Interviewer: One methionine stands out at this site, just ahead of two prolines in a loop. What protein is it part of?

Designer: A Mog1p/PsbP-like protein from Coemansia, possibly one domain of it, here facing a 68-residue minibinder. All the structures, and every verdict on whether binding rises, falls or holds, come from computation rather than measurement.

Interviewer: The target sequence is: MDDQEAMHVTLVKYESGLGVPGIMPPQISNSVEISAAPNGGQIVRQTFENNRPGSKQTGELSVDSAATVLNLVTQLTALPVSSERGGPDVFGANTVVLVRQGKQVVWGYNPGAGCTAGPDAETEFTVSSDHKAQFAEIISNIYQAGETAL

The starting binder is: SNFFFADAIAVLILQQAGQYNGGGDKEERLKYLREMRRDFIEENKDDPELVREIEEEYEEARRAVEAQ

Swaps are always in the binder, and I'll take the partners you name as the target's unless you say otherwise. What about Phe5→His with Ala10→Gly?

Designer: Phe5, in the opening loop, rests against target Glu33 and Val44, while Ala10 in helix 1 has no steady partner. This candidate is a poorer predicted binder than the start. His5 only grazes Glu33, and Gly10 touches nothing steadily. Lost nonpolar cover on Val44 or a helix loosened by glycine could be responsible.

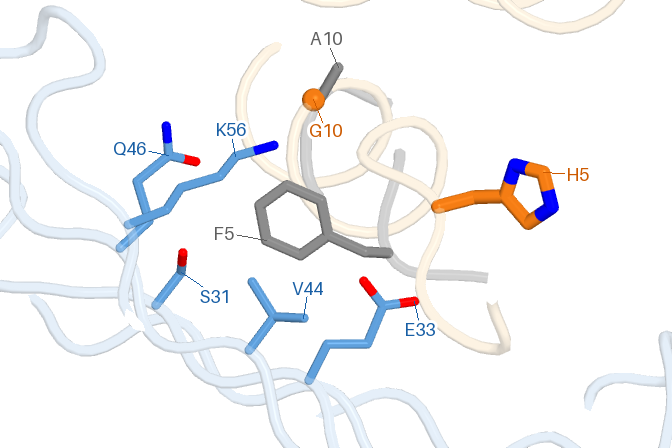
Phe5→His and Ala10→Gly near target Glu33 and Val44, with old side chains gray, new ones orange and target residues blue. Dashes in these pictures mark polar contacts in a single prediction; the text goes by what most predictions agree on, which may be fewer bonds.

Interviewer: And Leu14→Asn with Gln15→His, in helix 1?

Designer: Leu14 has no lasting contact, and Gln15 hydrogen-bonds to target Asn110. The modelled interface deteriorates. His15 keeps that bond and adds others to Tyr14 and the Pro111 backbone, but the binder shifts, and its Leu12 leaves target Thr10 and Val96. The new bonds may not repay the disturbed packing.

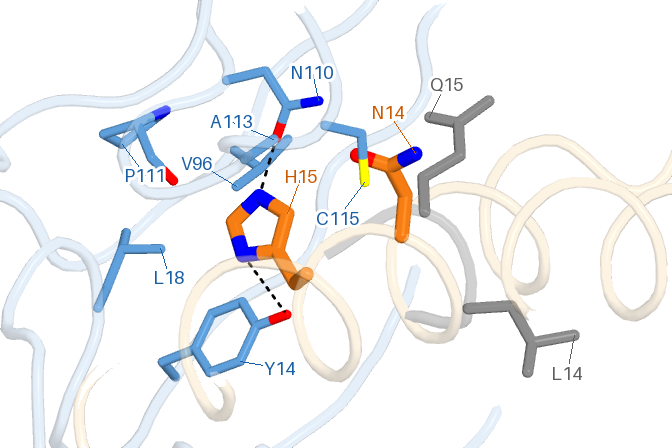
Gln15→His and Leu14→Asn near target Tyr14, Asn110 and Pro111, with the old binder laid onto the new pose.

Interviewer: What happens with Ile9→Gln and Gln16→Ser?

Designer: Both are in helix 1. Ile9 lies against target Ser31, while Gln16 touches Tyr14 and Leu18 and bonds to the Pro111 backbone. The pair is expected to reduce affinity. Gln9 hydrogen-bonds to Ser31 and Ser16 to Asn110, but serine seems too short to reach glutamine's former partners.

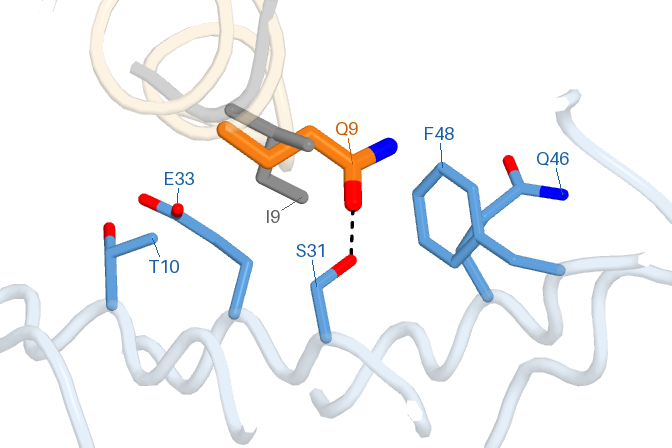
Ile9→Gln beside target Ser31, Glu33 and Gln46.

Interviewer: How about Gln19→His with Glu43→Trp?

Designer: Gln19, ending helix 1, meets target Arg85 and bonds to the Asn110 backbone. Glu43, in helix 2, bonds to Gln46 and forms a salt bridge with Lys56. It is a predicted loss, so the start remains the running best. Trp43 keeps the Gln46 bond and reaches Pro53, but gives up the bridge. His19 loses its backbone bond, perhaps because a ring cannot stand in for the flexible amide.

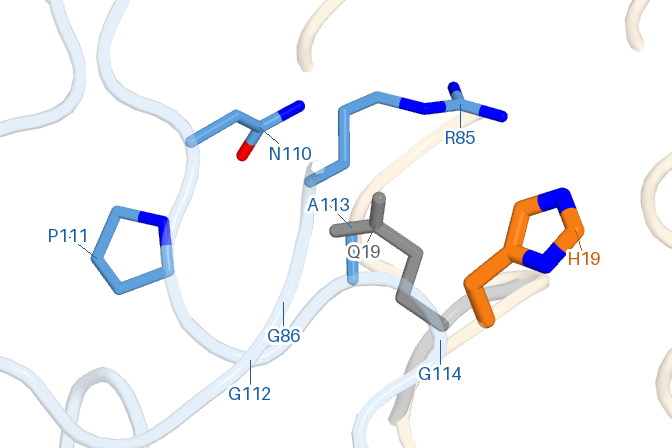
Gln19→His near target Arg85, Asn110 and Ala113.

Interviewer: And Phe4→Val with Glu43→Leu?

Designer: Phe4, in the opening loop, leans on target His8 and bonds through its backbone to Arg100, while Glu43 holds Gln46 and Lys56. This is a better predicted binder and becomes the running best. Val4 has no steady contact, Leu43 settles on Pro53, and binder Ile9 gains Val32 and Gln46. Helix 1 may sit more snugly, though neither swap can be credited alone.

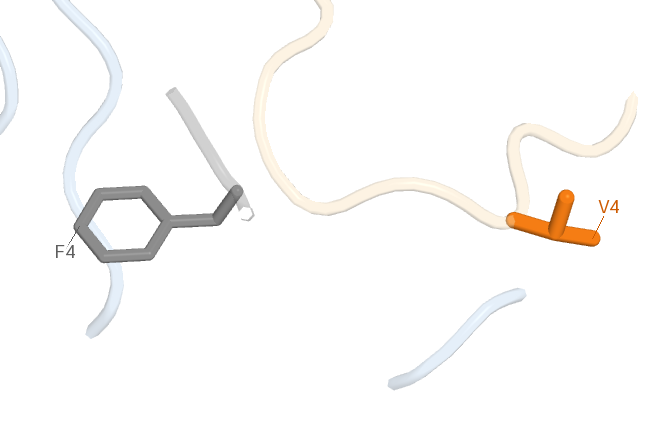
Phe4→Val, with the old binder laid onto the new pose and no target residue near enough to draw.

Interviewer: What do Phe3→Trp and Asn21→Lys do?

Designer: Phe3, near the binder's start, has no steady partner. Asn21, in the loop after helix 1, skims target Pro21, Ala113 and Gly114. The modelled interface improves, and both swaps are carried forward. Trp3 still lacks a steady contact, but Lys21 lies against Gly114, and binder Gly23 gains a backbone bond to target Gly22. The binder's loop probably fits more closely.

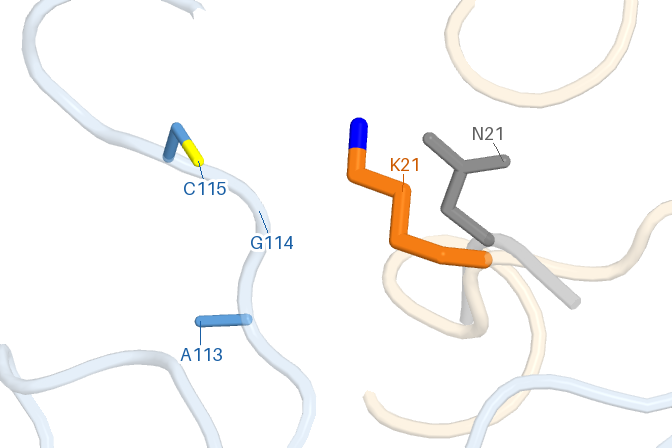
Asn21→Lys beside target Ala113, Gly114 and Cys115.

Interviewer: Suppose two neighbours trade identities, Leu12→Ile and Ile13→Leu?

Designer: In mid-helix 1, Leu12 covers target Thr10, Val12, Val96 and Leu98, and Ile13 covers Val12, Ile28 and Phe48. The predicted loss is large. Ile12 takes over the patch that Ile13 held, abandoning Thr10, Val96 and Leu98, and Leu13 has no steady partner. With composition unchanged, this suggests the target's strands are sensitive to where each side chain branches.

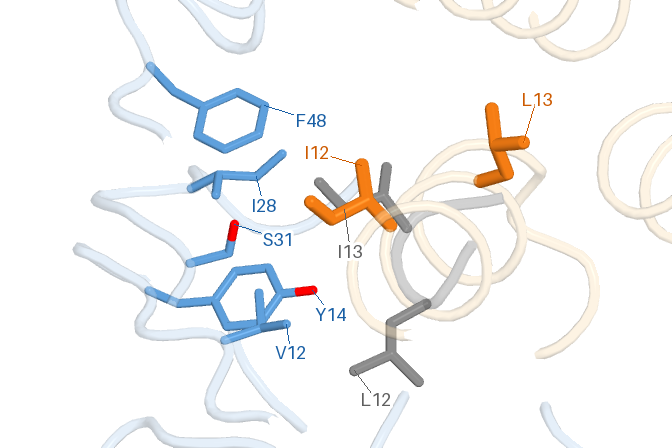
Leu12→Ile and Ile13→Leu near target Val12, Ile28 and Phe48, with the old binder laid onto the new pose.

Interviewer: Where does Ile9→Thr with Met36→His lead?

Designer: Ile9 now touches target Ser31, Val32, Glu33 and Gln46, and Met36 in helix 2 rests on Pro53. Predicted binding is essentially unchanged, so the running best stands. Thr9 hydrogen-bonds to Ser31 and Glu33, while His36 turns to Asn51. On this partly polar surface, those bonds may offset the lost packing.

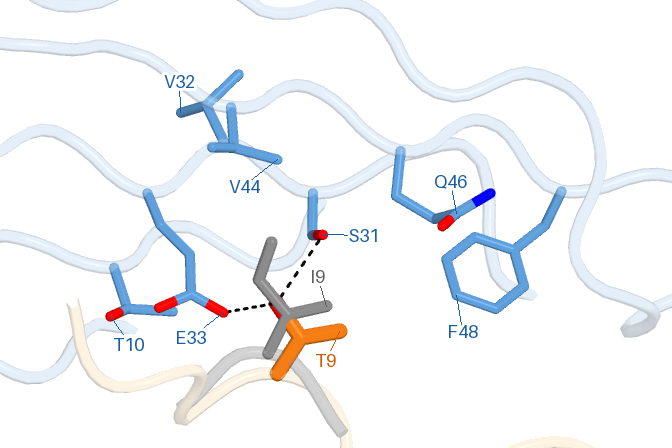
Ile9→Thr among target Ser31, Val32, Glu33 and Gln46.

Interviewer: And Trp3→Met with Ile13→Trp?

Designer: Trp3 has no fixed partner, whereas Ile13 sits on target Val12, Ile28 and Phe48. This is a far poorer predicted binder. Met3 finds no partner either. Trp13 touches Ile28 and Asn51 but misses Val12 and Phe48, and the binder moves. The indole is probably too bulky for that spot.

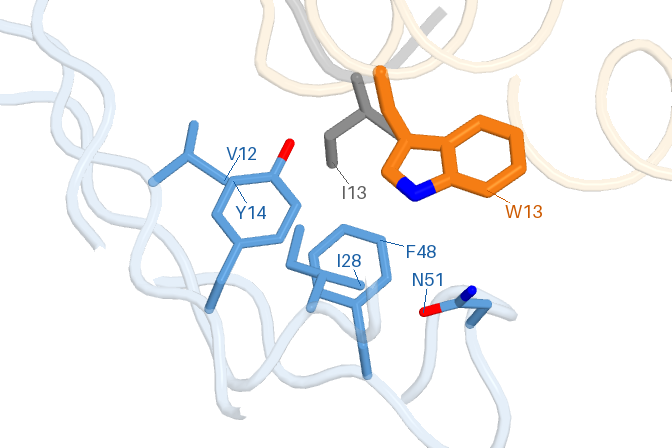
Ile13→Trp near target Val12, Ile28, Phe48 and Asn51.

Interviewer: What about Ile9→Val with Phe40→Tyr?

Designer: Ile9 spans target Ser31 through Glu33 plus Gln46, and Phe40 in helix 2 lies on Phe48 and Pro53. The modelled interface deteriorates sharply. Val9 keeps only Ser31, and Tyr40 only Pro53. Valine shortens the side chain without offering threonine's hydroxyl, and tyrosine's hydroxyl may be unwelcome beside Phe48.

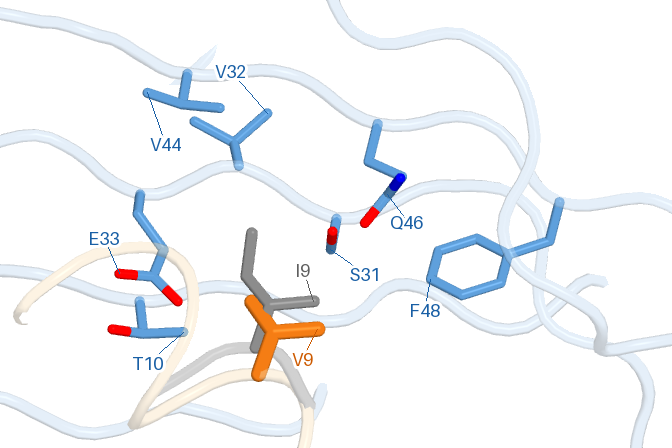
Ile9→Val near target Ser31, Val32, Glu33 and Gln46.

Interviewer: How do Gln19→Tyr and Asp39→Glu fare?

Designer: In this model Gln19 just brushes the target loop from Asn110 to Ala113. Asp39, in helix 2, forms a salt bridge with Arg52 and touches Pro53. The candidate is expected to reduce affinity greatly. Yet Tyr19 lies against Arg85 and hydrogen-bonds to it, and Glu39 keeps the bridge. The contacts don't explain this result.

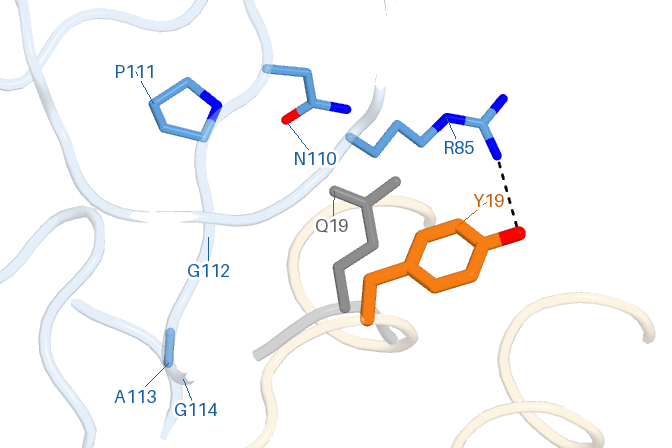
Gln19→Tyr beside target Arg85 and the Asn110 to Gly114 loop.

Interviewer: And Ile9→Leu with Glu28→Asp?

Designer: Ile9 has its partners around target Ser31, while Glu28 in helix 2 grazes Met24. It is a heavy predicted loss. Leu9 retains Ser31, Gln46 and a backbone bond to Glu33, but loses Val32, and binder Met36 leaves Pro53. Asp28 still grazes Met24. Leucine's different branching may fit badly, though aspartate could also weaken the helix.

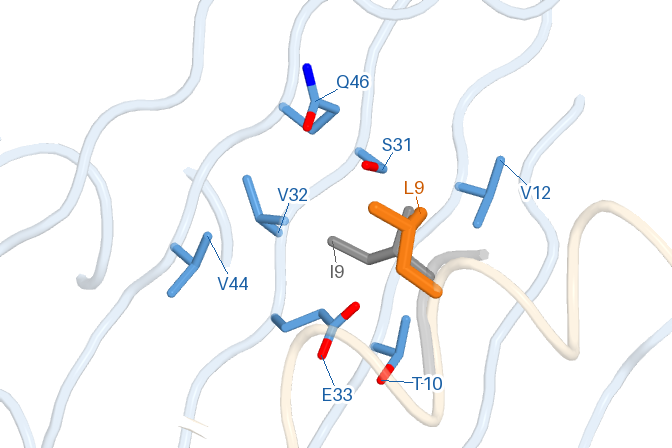
Ile9→Leu near target Ser31, Val32, Glu33 and Gln46.

Interviewer: What comes of Leu43→Val with Ala64→Met?

Designer: Leu43 rests on target Pro53, and Ala64 in helix 3 has no steady contact. The pair is expected to enhance affinity, making a new running best. Val43 lies against Lys56, while Met64 has no steady partner. Binder Trp3 now reaches Gln42, and binder Glu35 forms a salt bridge with Arg52. The smaller valine may let helix 2 settle, though Met64 could act indirectly.

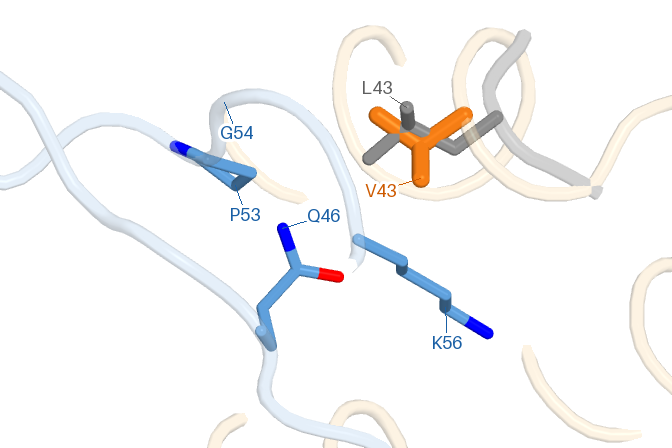
Leu43→Val near target Gln46, Pro53 and Lys56.

Interviewer: And Tyr20→Arg with Glu57→Arg?

Designer: Tyr20, just past helix 1, nestles against target Pro21, Gly22, Met24, Pro25, Pro26 and Ala113, bonding to the backbones of Gly22 and Met24. Glu57, in helix 3, forms a salt bridge with Arg85. This is a much poorer predicted binder. No reliable binding arrangement emerges, so new contacts can't be read. Plausibly the proline-rich loop misses the ring, and Arg57 repels Arg85.

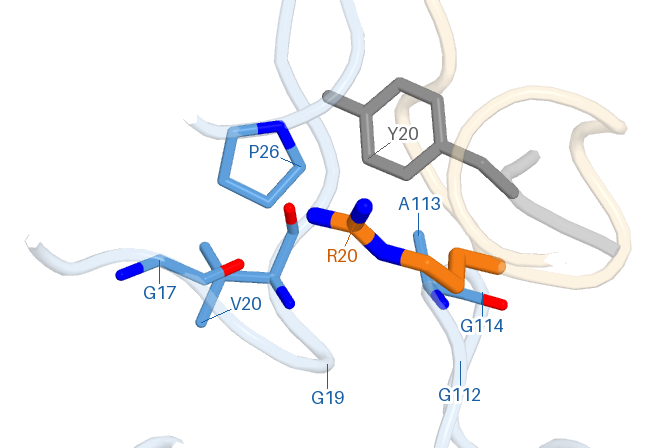
Tyr20→Arg near target Val20, Pro26 and Ala113, with the variant laid onto the earlier design's pose.

Interviewer: What about Val4→Phe with Gln19→Leu?

Designer: Val4 scarcely meets target Gln42. Gln19 now touches Arg85 and Gly112, and bonds to Asn110 and the backbones of Asn110 and Pro111. The modelled interface deteriorates. The restored Phe4 contacts Arg100 and Lys103, and Leu19 contacts Arg85 and Asn110. Leucine cannot make the amide's hydrogen bonds, a likely part of the cost.

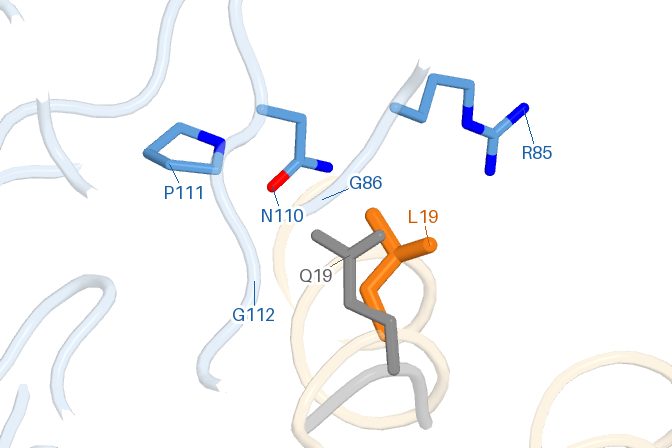
Gln19→Leu beside target Arg85, Asn110 and Pro111.

Interviewer: And Val43→Leu with Leu50→Ala?

Designer: Val43 lies against target Lys56, which Leu50 in helix 3 lightly brushes. The result is a predicted loss. Leu43 returns to Pro53, Ala50 has no steady contact, and binder Ala6 loses its backbone bond to Arg100. That fits a preference for valine at 43, although trimming Leu50 may also loosen the binder's fold.

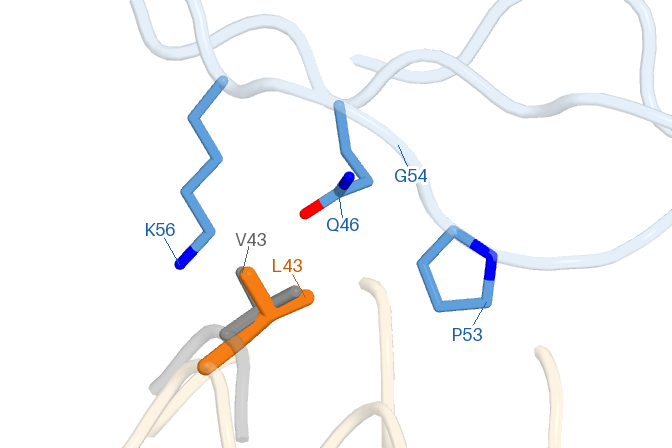
Val43→Leu near target Gln46, Pro53 and Lys56.

Interviewer: How does Ala17→His with Tyr20→Ala turn out?

Designer: Ala17, in helix 1, grazes target Pro25, and Tyr20 holds the proline-rich loop. These swaps are expected to reduce affinity severely. His17 gains Tyr14 and Pro25, but Ala20 merely skims Ala113. The histidine apparently cannot make up for tyrosine's broad packing and its bonds to the loop's backbone.

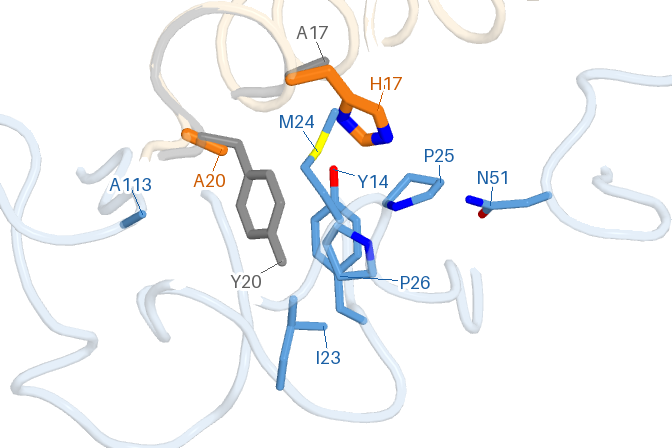
Tyr20→Ala and Ala17→His near target Tyr14, Met24, Pro25 and Pro26.

Interviewer: Which design comes out best overall?

Designer: The one carrying Phe3→Trp, Phe4→Val, Asn21→Lys, Glu43→Val (by way of leucine) and Ala64→Met. It is a far better predicted binder than the start, with a confidently modelled interface.

Its sequence is: SNWVFADAIAVLILQQAGQYKGGGDKEERLKYLREMRRDFIEVNKDDPELVREIEEEYEEARRMVEAQ

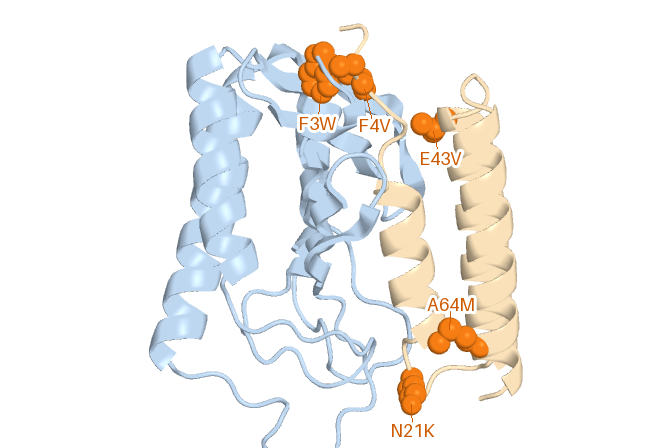
The final complex, with the target pale blue, the binder pale orange and side chains that differ from the start as orange spheres.

Interviewer: So what does this target want from a binder?

Designer: Swaps came in pairs, so single positions remain inferences. The predictions favor a closely fitted nonpolar core on the target's strands: binder Leu12 on Val96 and Leu98, Ile13 on Val12, Ile28 and Phe48, and Phe40 on Phe48 and Pro53. Position 9 suits isoleucine, with threonine apparently tolerated.

Against the target's loops, they favor binder Tyr20 along the prolines, and glutamines at 15, 16 and 19 to hydrogen-bond around Asn110 and Pro111. Acidic binder residues at 35 and 39 pair with Arg52, and one at 57 with Arg85. At the margins, valine at 4 and 43, tryptophan at 3 and lysine at 21 accompany predicted gains.

They argue against enlarging or rebranching the core side chains, removing the ring at 20, replacing those glutamines, or placing a positive charge opposite target Arg85.